# A nanobody against an HTH cro/C1-type protein

The starting design was a 124-residue nanobody that sat across a helix and a neighbouring strand of its target, an HTH cro/C1-type domain-containing protein from Paenibacillaceae. All structures were predicted, and each outcome came from comparing computed interfaces rather than from measurement.

Target sequence: MKRVDLAKIKLLRKNKNISLDEMARKVGYESPNGYYYLEIGRGRFPAETLAKVADVLETPIEELFFEDEVTEMAICVLAGKNTPMRQVNKQIER

Starting design: QVQLQESGGGLVQAGGSLRLSCAASEHIFSSYAMGWFRQAPGKEREFVAAIISSGGSTYYADSVKGRFTISRDNAKRTQYLQMSSLKPEDTAVYYCAAFRARRGSGLIQLSLYWGQGTQVTVSS

In silico complex, binder last:
Amino acid sequence: MKRVDLAKIKLLRKNKNISLDEMARKVGYESPNGYYYLEIGRGRFPAETLAKVADVLETPIEELFFEDEVTEMAICVLAGKNTPMRQVNKQIER
Amino acid sequence: QVQLQESGGGLVQAGGSLRLSCAASEHIFSSYAMGWFRQAPGKEREFVAAIISSGGSTYYADSVKGRFTISRDNAKRTQYLQMSSLKPEDTAVYYCAAFRARRGSGLIQLSLYWGQGTQVTVSS
Repeated sequence: MKRVDLAKIKLLRKNKNISLDEMARKVGYESPNGYYYLEIGRGRFPAETLAKVADVLETPIEELFFEDEVTEMAICVLAGKNTPMRQVNKQIER
Repeated sequence: QVQLQESGGGLVQAGGSLRLSCAASEHIFSSYAMGWFRQAPGKEREFVAAIISSGGSTYYADSVKGRFTISRDNAKRTQYLQMSSLKPEDTAVYYCAAFRARRGSGLIQLSLYWGQGTQVTVSS
């Protein structure tokens, strides 16, 4: 099951210096609180809102998701191969 | 900033038990798989156990299956590794890990956070 990658959305928004107020306006929210609650996971992104977020962030919408099933596949490989050396594609966020 | 905090390591006799704990921030705990790796002197770091954030599915290395149990307490944002029937070969630094994977172009890309490690020593 695909899940919205909230941490990635926040990171991309901050990297583009887009405030919560600016993002809210761009995706059709009257106040930044409505958008903020989506970004912190207290609500679910409506599909059309997420599509607008993808457009604002100039990021394909499919890249705003992650899948537990892919993580499970990686775990099965790690468990079967004992001690894999892993390349880290994304570092620790502040 | 440190996002993973381990505790519970120490010295234990063979056949004994020990419980390791690892607390994580809400962001990490809610969307990343949590797990443990270990590294014995002169060896590469190896997978021990993992638990998925959704559904609670658990995975174990063959060397610890049946002896170690991983669990999570979502309210405390903490994962646990209960180690039983410990053997001298379980001696290692144990690292809490948080990890998540995504599909790339024909590759699986893994994002990983590590704790600082906690020593477990099993004497014969």

Numbering is sequential along each chain, not by an antibody scheme, and residues belong to the binder unless called the target's. F47, A50, I52, Y59 and F99 surrounded target I75 on the helix. CDR3 also reached target D5, F66 and V70, and paired with the strand at target N89. Each design was built on the best so far, called the baseline.

## The target's strand and helix

Design 1 changed I to M at position 52, L to Y at 110 and Y to R at 113. I52 had touched target E72 and I75, L110 target N89, and Y113 target I92. The variant showed essentially unchanged predicted binding and was set aside. Y110 extended the backbone pairing and R113 formed a salt bridge with target E93, but lost hydrophobic contacts may have offset these gains.

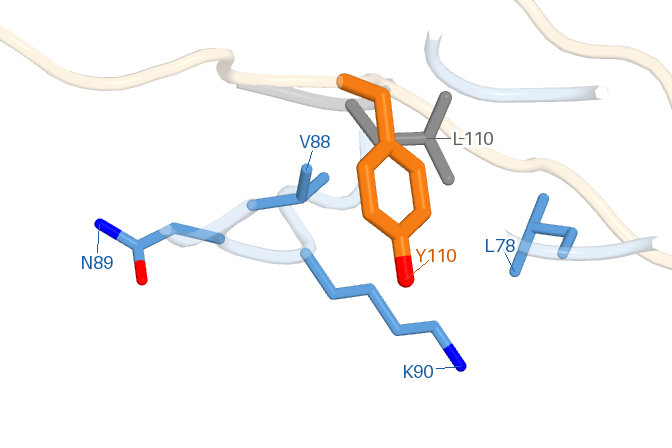
L to Y at position 110 near target V88, N89 and K90, with the old side chain gray, the new orange and the target blue. Dashes in these pictures mark polar contacts in a single prediction; only those that persist from model to model count as bonds in the text.

Design 2 changed A to W at position 50, against target I75, and R to M at 100, which had paired with target D5. Relative to the baseline, the predicted interaction was weaker. No reliable pose emerged; crowding and the lost charge were both plausible causes.

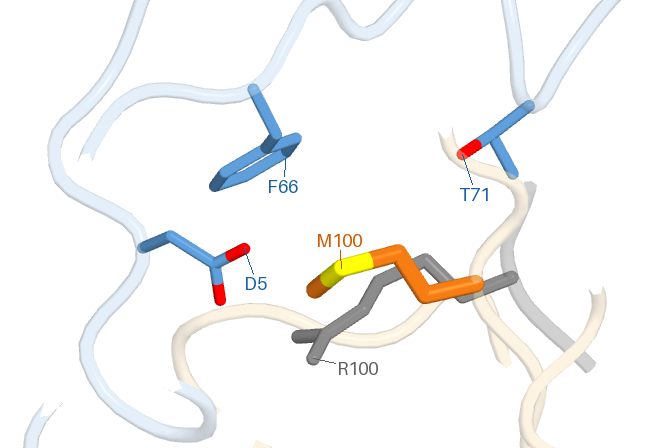
R to M at position 100, near target D5 and F66.

Design 3 changed S to R at position 30, A to N at 33 and R to K at 100. The old residues had, respectively, bonded to target R3, grazed the helix and paired with target D5. The variant was expected to bind less avidly than the baseline. Its placement was too uncertain to reveal why.

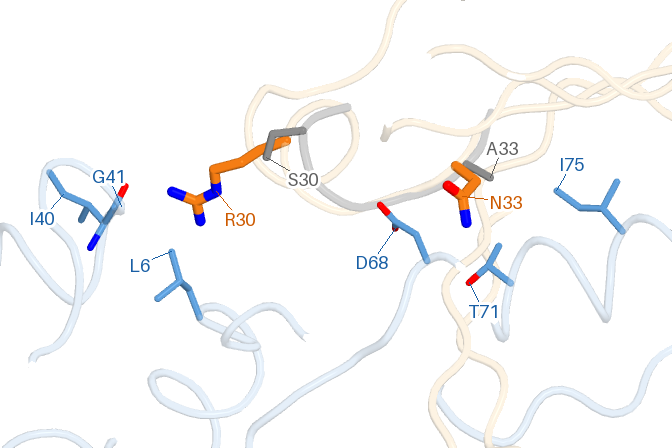
S to R at position 30 and A to N at 33, near target L6, T71 and I75.

Design 4 changed A to V at position 50, against target I75, and S to G at 111, which had no stable partner. Together they weakened predicted binding. The model could not place the binder firmly; valine may have been too bulky, or glycine too flexible.

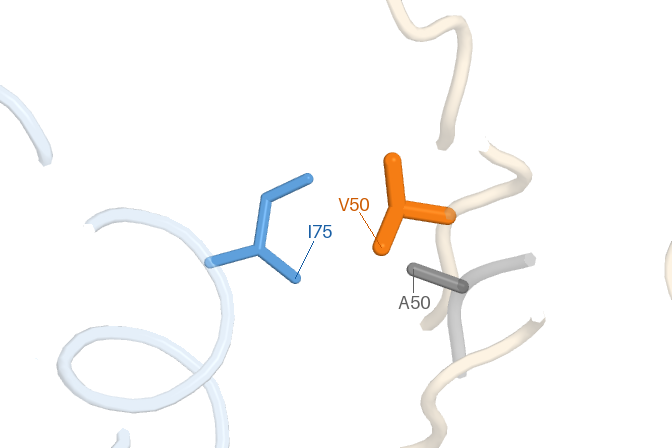
A to V at position 50, beside target I75.

Design 5 changed S to E at position 111, L to I at 112 and Y to W at 113. Only Y113 had made substantial contact, with target I92. Predicted binding rose, and this became the baseline. E111 rested on target F66, I112 grazed target K90, and W113 had no consistent partner. R102 replaced R100 in pairing with target D5, suggesting that the benefit involved a rearranged CDR3.

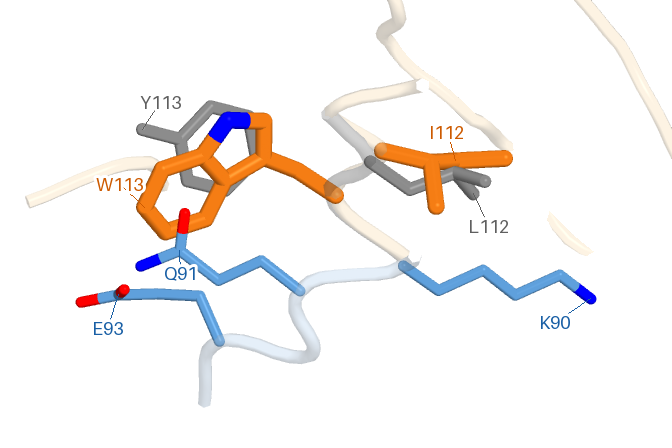
L to I at position 112 and Y to W at 113, near target K90, Q91 and E93.

## CDR2 and CDR3 along the helix

Design 6 changed S to R at position 53, F to L at 99 and I to F at 108. S53 had grazed target D68, F99 had covered target T71 and I75, and I108 had met target V70, M73 and M85. The variant showed similar predicted binding, so the baseline stayed. R53 formed a salt bridge with target D68, perhaps balancing the looser packing of L99.

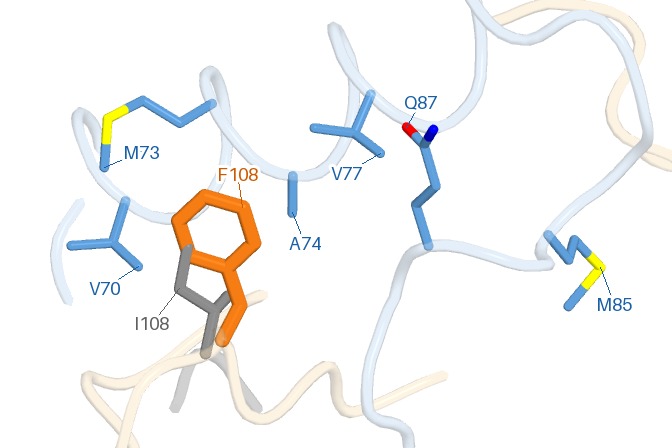
I to F at position 108, near target V70, M73 and A74.

Design 7 repeated only S to R at position 53 and I to F at 108, at the same acidic and hydrophobic sites. The modelled interaction was weaker than the baseline's. R53 still paired with target D68, but F108 packed against target V70 alone. The ring's fit may have depended on having leucine at 99.

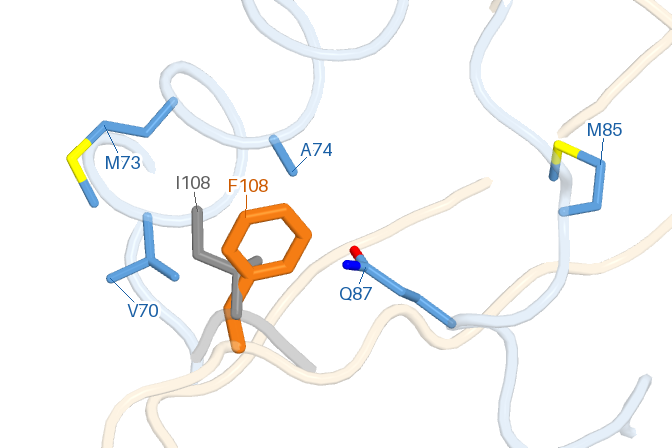
I to F at position 108, near target V70, M73 and M85.

Design 8 combined S to R at position 53, near target D68, with F to L at 99, on target I75. It was predicted to bind about as well as the baseline and was not kept. The salt bridge formed again, but S54 lost its hydrogen bond to target D68 and L99 made little contact, possibly an even trade.

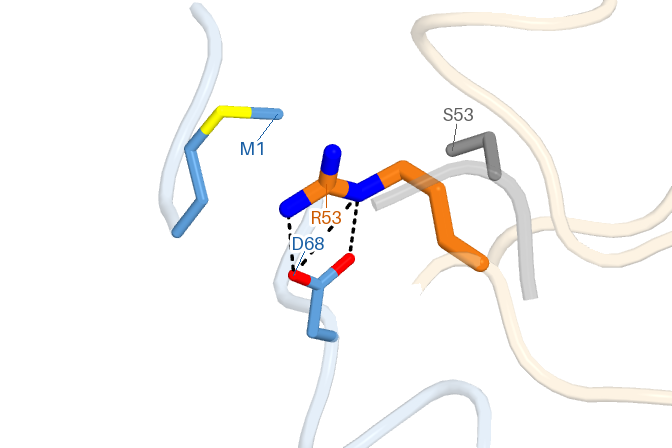
S to R at position 53, near target M1 and D68.

Design 9 changed I to S at position 52, then touching target D68 and E72, and F to L at 99, on target I75. This left predicted binding about unchanged and the baseline in place. Both smaller residues lost packing, but new contacts, including a hydrogen bond from S57 to target E72, may have compensated.

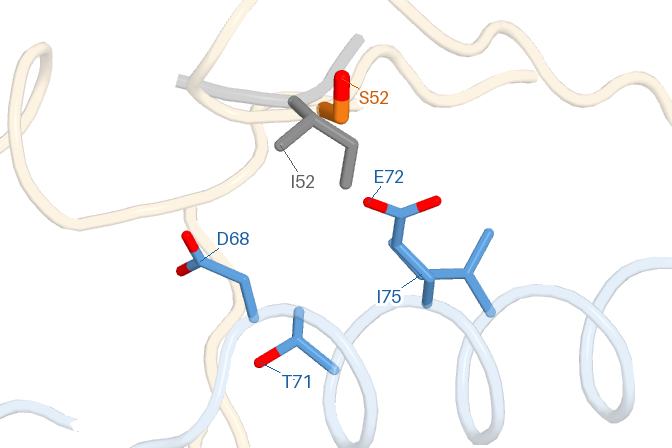
I to S at position 52, near target D68 and E72.

Design 10 changed Y to A at position 59 and L to R at 107. Y59 had hydrogen-bonded to target E72 and covered target I75, while L107 had brushed target R86. Predicted binding dropped. No dependable pose remained, and losing tyrosine's ring and hydroxyl was one plausible cause.

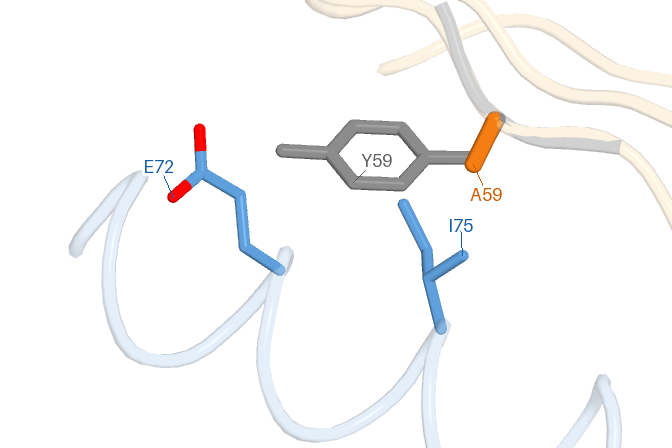
Y to A at position 59, near target E72 and I75.

Design 11 changed I to S at position 52, against target D68 and E72, and R to P at 102, which had paired with target D5. The variant showed far poorer predicted binding, without a settled pose. Since S52 had been tolerated earlier, suspicion fell on proline, which removes the charge and restricts the backbone.

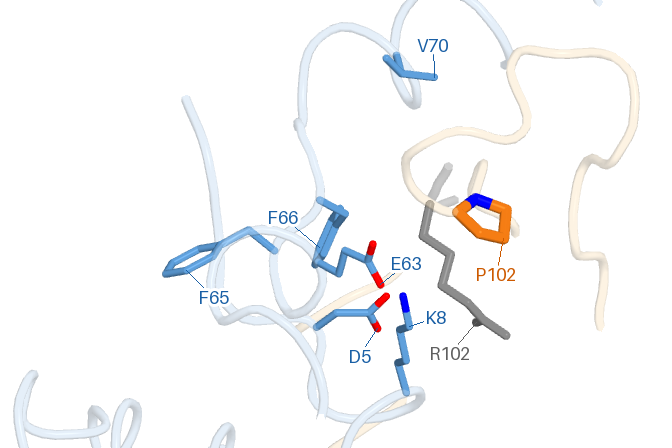
R to P at position 102, near target D5, K8 and F66.

Design 12 changed I to S at position 52 and S to R at 53, both beside target D68. The predicted interaction was stronger, and this design replaced the baseline. S52 touched target E72, while R53 paired with target D68 and reached target M1. Neither change had produced a gain in other combinations, so the small serine may have helped its long neighbour settle.

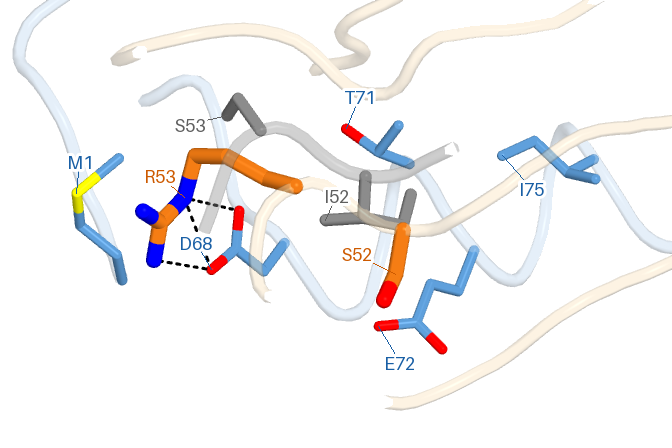
I to S at position 52 and S to R at 53, near target M1, D68 and E72.

Design 13 changed R to N at position 53, I to E at 108 and E to I at 111. R53 and E111 had formed salt bridges with target D68 and R94, respectively, and I108 had covered target V70 and M73. The variant was expected to bind far less avidly. Its pose was unresolved, but removing charge pairs and placing a carboxylate on a hydrophobic patch could both have hurt.

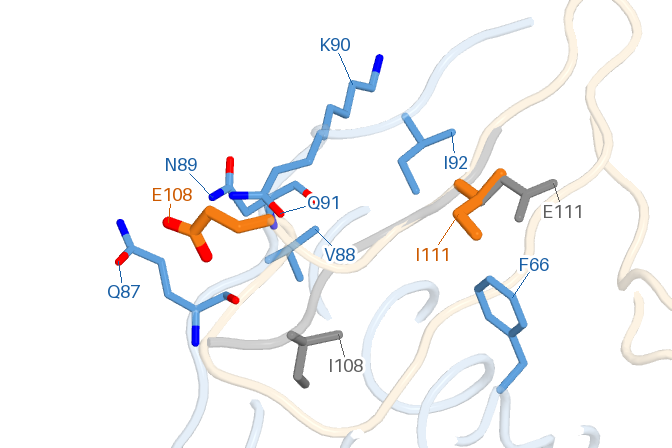
I to E at position 108 and E to I at 111, near target F66, Q87 and N89.

Design 14 changed R to K at position 103, on target V70, and W to Y at 113, now on target R94. These changes weakened predicted binding. K103 kept its contact, but Y113 had no lasting partner and the binder shifted, perhaps for want of the larger ring.

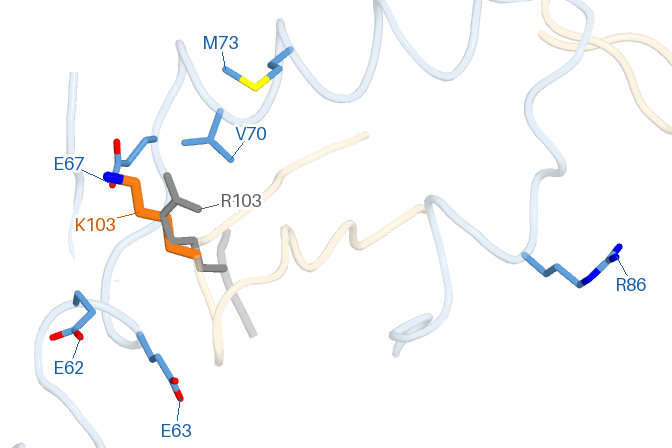
R to K at position 103, near target E67, V70 and R86.

Design 15 changed A to R at position 50, against target I75, and S to Y at 52, against target E72. Predicted binding dropped sharply, leaving no trustworthy pose. Every design that enlarged A50 had fared worse, suggesting limited room, although none changed it alone.

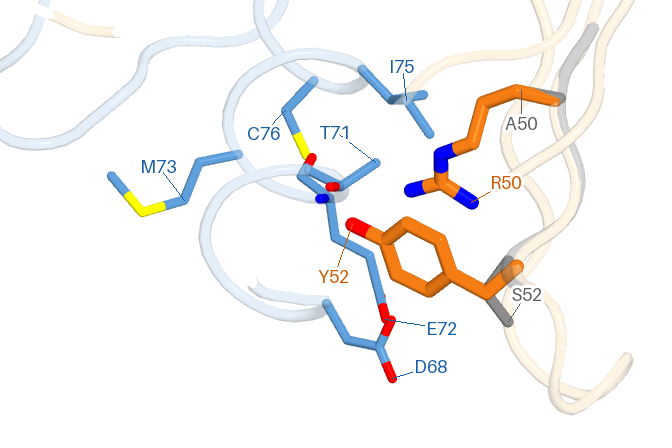
A to R at position 50 and S to Y at 52, near target E72 and I75.

## The loops around target F66 and E67

Design 16 changed F to L at position 29, which had no regular contact, and Y to S at 32, which had grazed target R94. The variant showed far better predicted binding and became the baseline. L29 only brushed target A7, but S32 met target F66, I28 packed against target L6 and A7, and E26 paired with target K10. Removing aromatic bulk probably let CDR1 settle against the target's N-terminal helix.

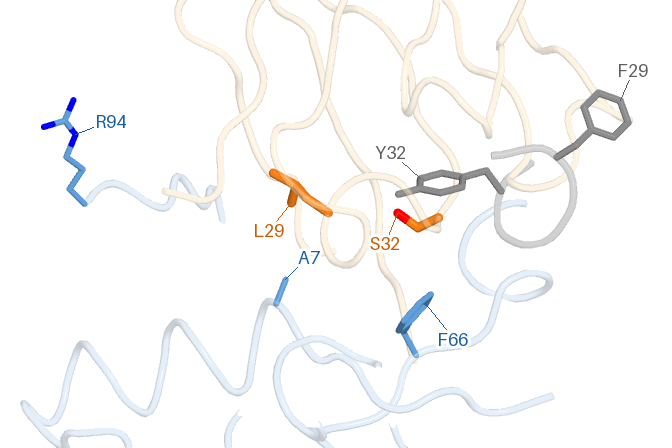
F to L at position 29 and Y to S at 32, near target A7, F66 and R94.

Design 17 changed R to K at position 100 and E to F at 111, which by then formed salt bridges with target D5 and K8, respectively. Relative to the baseline, the computed interaction was far weaker. Both bridges vanished, the binder shifted, and E26 and I28 lost their new contacts, suggesting that the charge pairs had helped orient it.

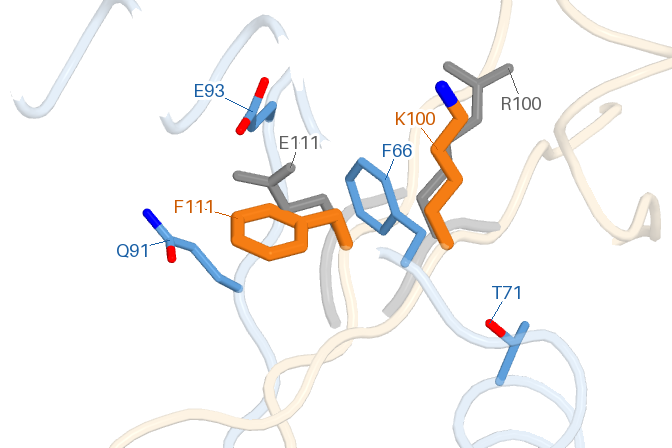
R to K at position 100 and E to F at 111, near target F66, Q91 and E93.

Design 18 changed S to G at position 57, A to N at 101 and L to Y at 107. S57 had grazed target E72, the A101 backbone had bonded to target E67 and T71, and L107 had touched target P84. The variant was predicted to bind far less avidly. Without a clear pose the cause stayed uncertain, though asparagine may have crowded alanine's snug site.

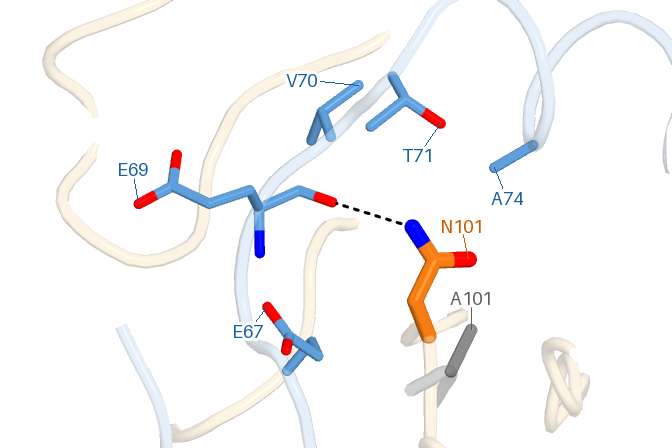
A to N at position 101, near target E67, V70 and T71.

## The whole interface

Design 16 was the best overall, with far better predicted binding than the start and a confidently modelled interface. It carried the new residues L29, S32, S52, R53, E111, I112 and W113.

Final design: QVQLQESGGGLVQAGGSLRLSCAASEHILSSSAMGWFRQAPGKEREFVAAISRSGGSTYYADSVKGRFTISRDNAKRTQYLQMSSLKPEDTAVYYCAAFRARRGSGLIQLEIWWGQGTQVTVSS

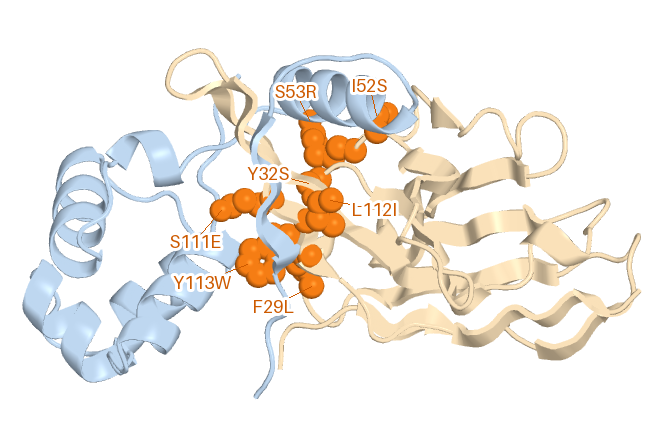
The final complex, with the target pale blue, the binder pale orange and the changed side chains as orange spheres.

The predictions favored hydrophobic cover for the target helix: F47, A50, Y59 and F99 around target I75, and I108 against target V70 and M73. Around this core they favored complementary charges, with R53 at target D68, R100 at target D5, R102 at target E63, E111 at target K8 and E26 at target K10. The CDR3 backbone paired with the target strand, and the broad W113 ring lay against target L11 and I92.

Smaller side chains were favored at 29 and 32 together, and serine at 52 alongside R53. The changes to avoid, each seen only in combination, were enlarging A50 or A101, stripping the ring from Y59, replacing R100, and introducing proline at 102, an acid at 108 or a hydrophobic residue at 111.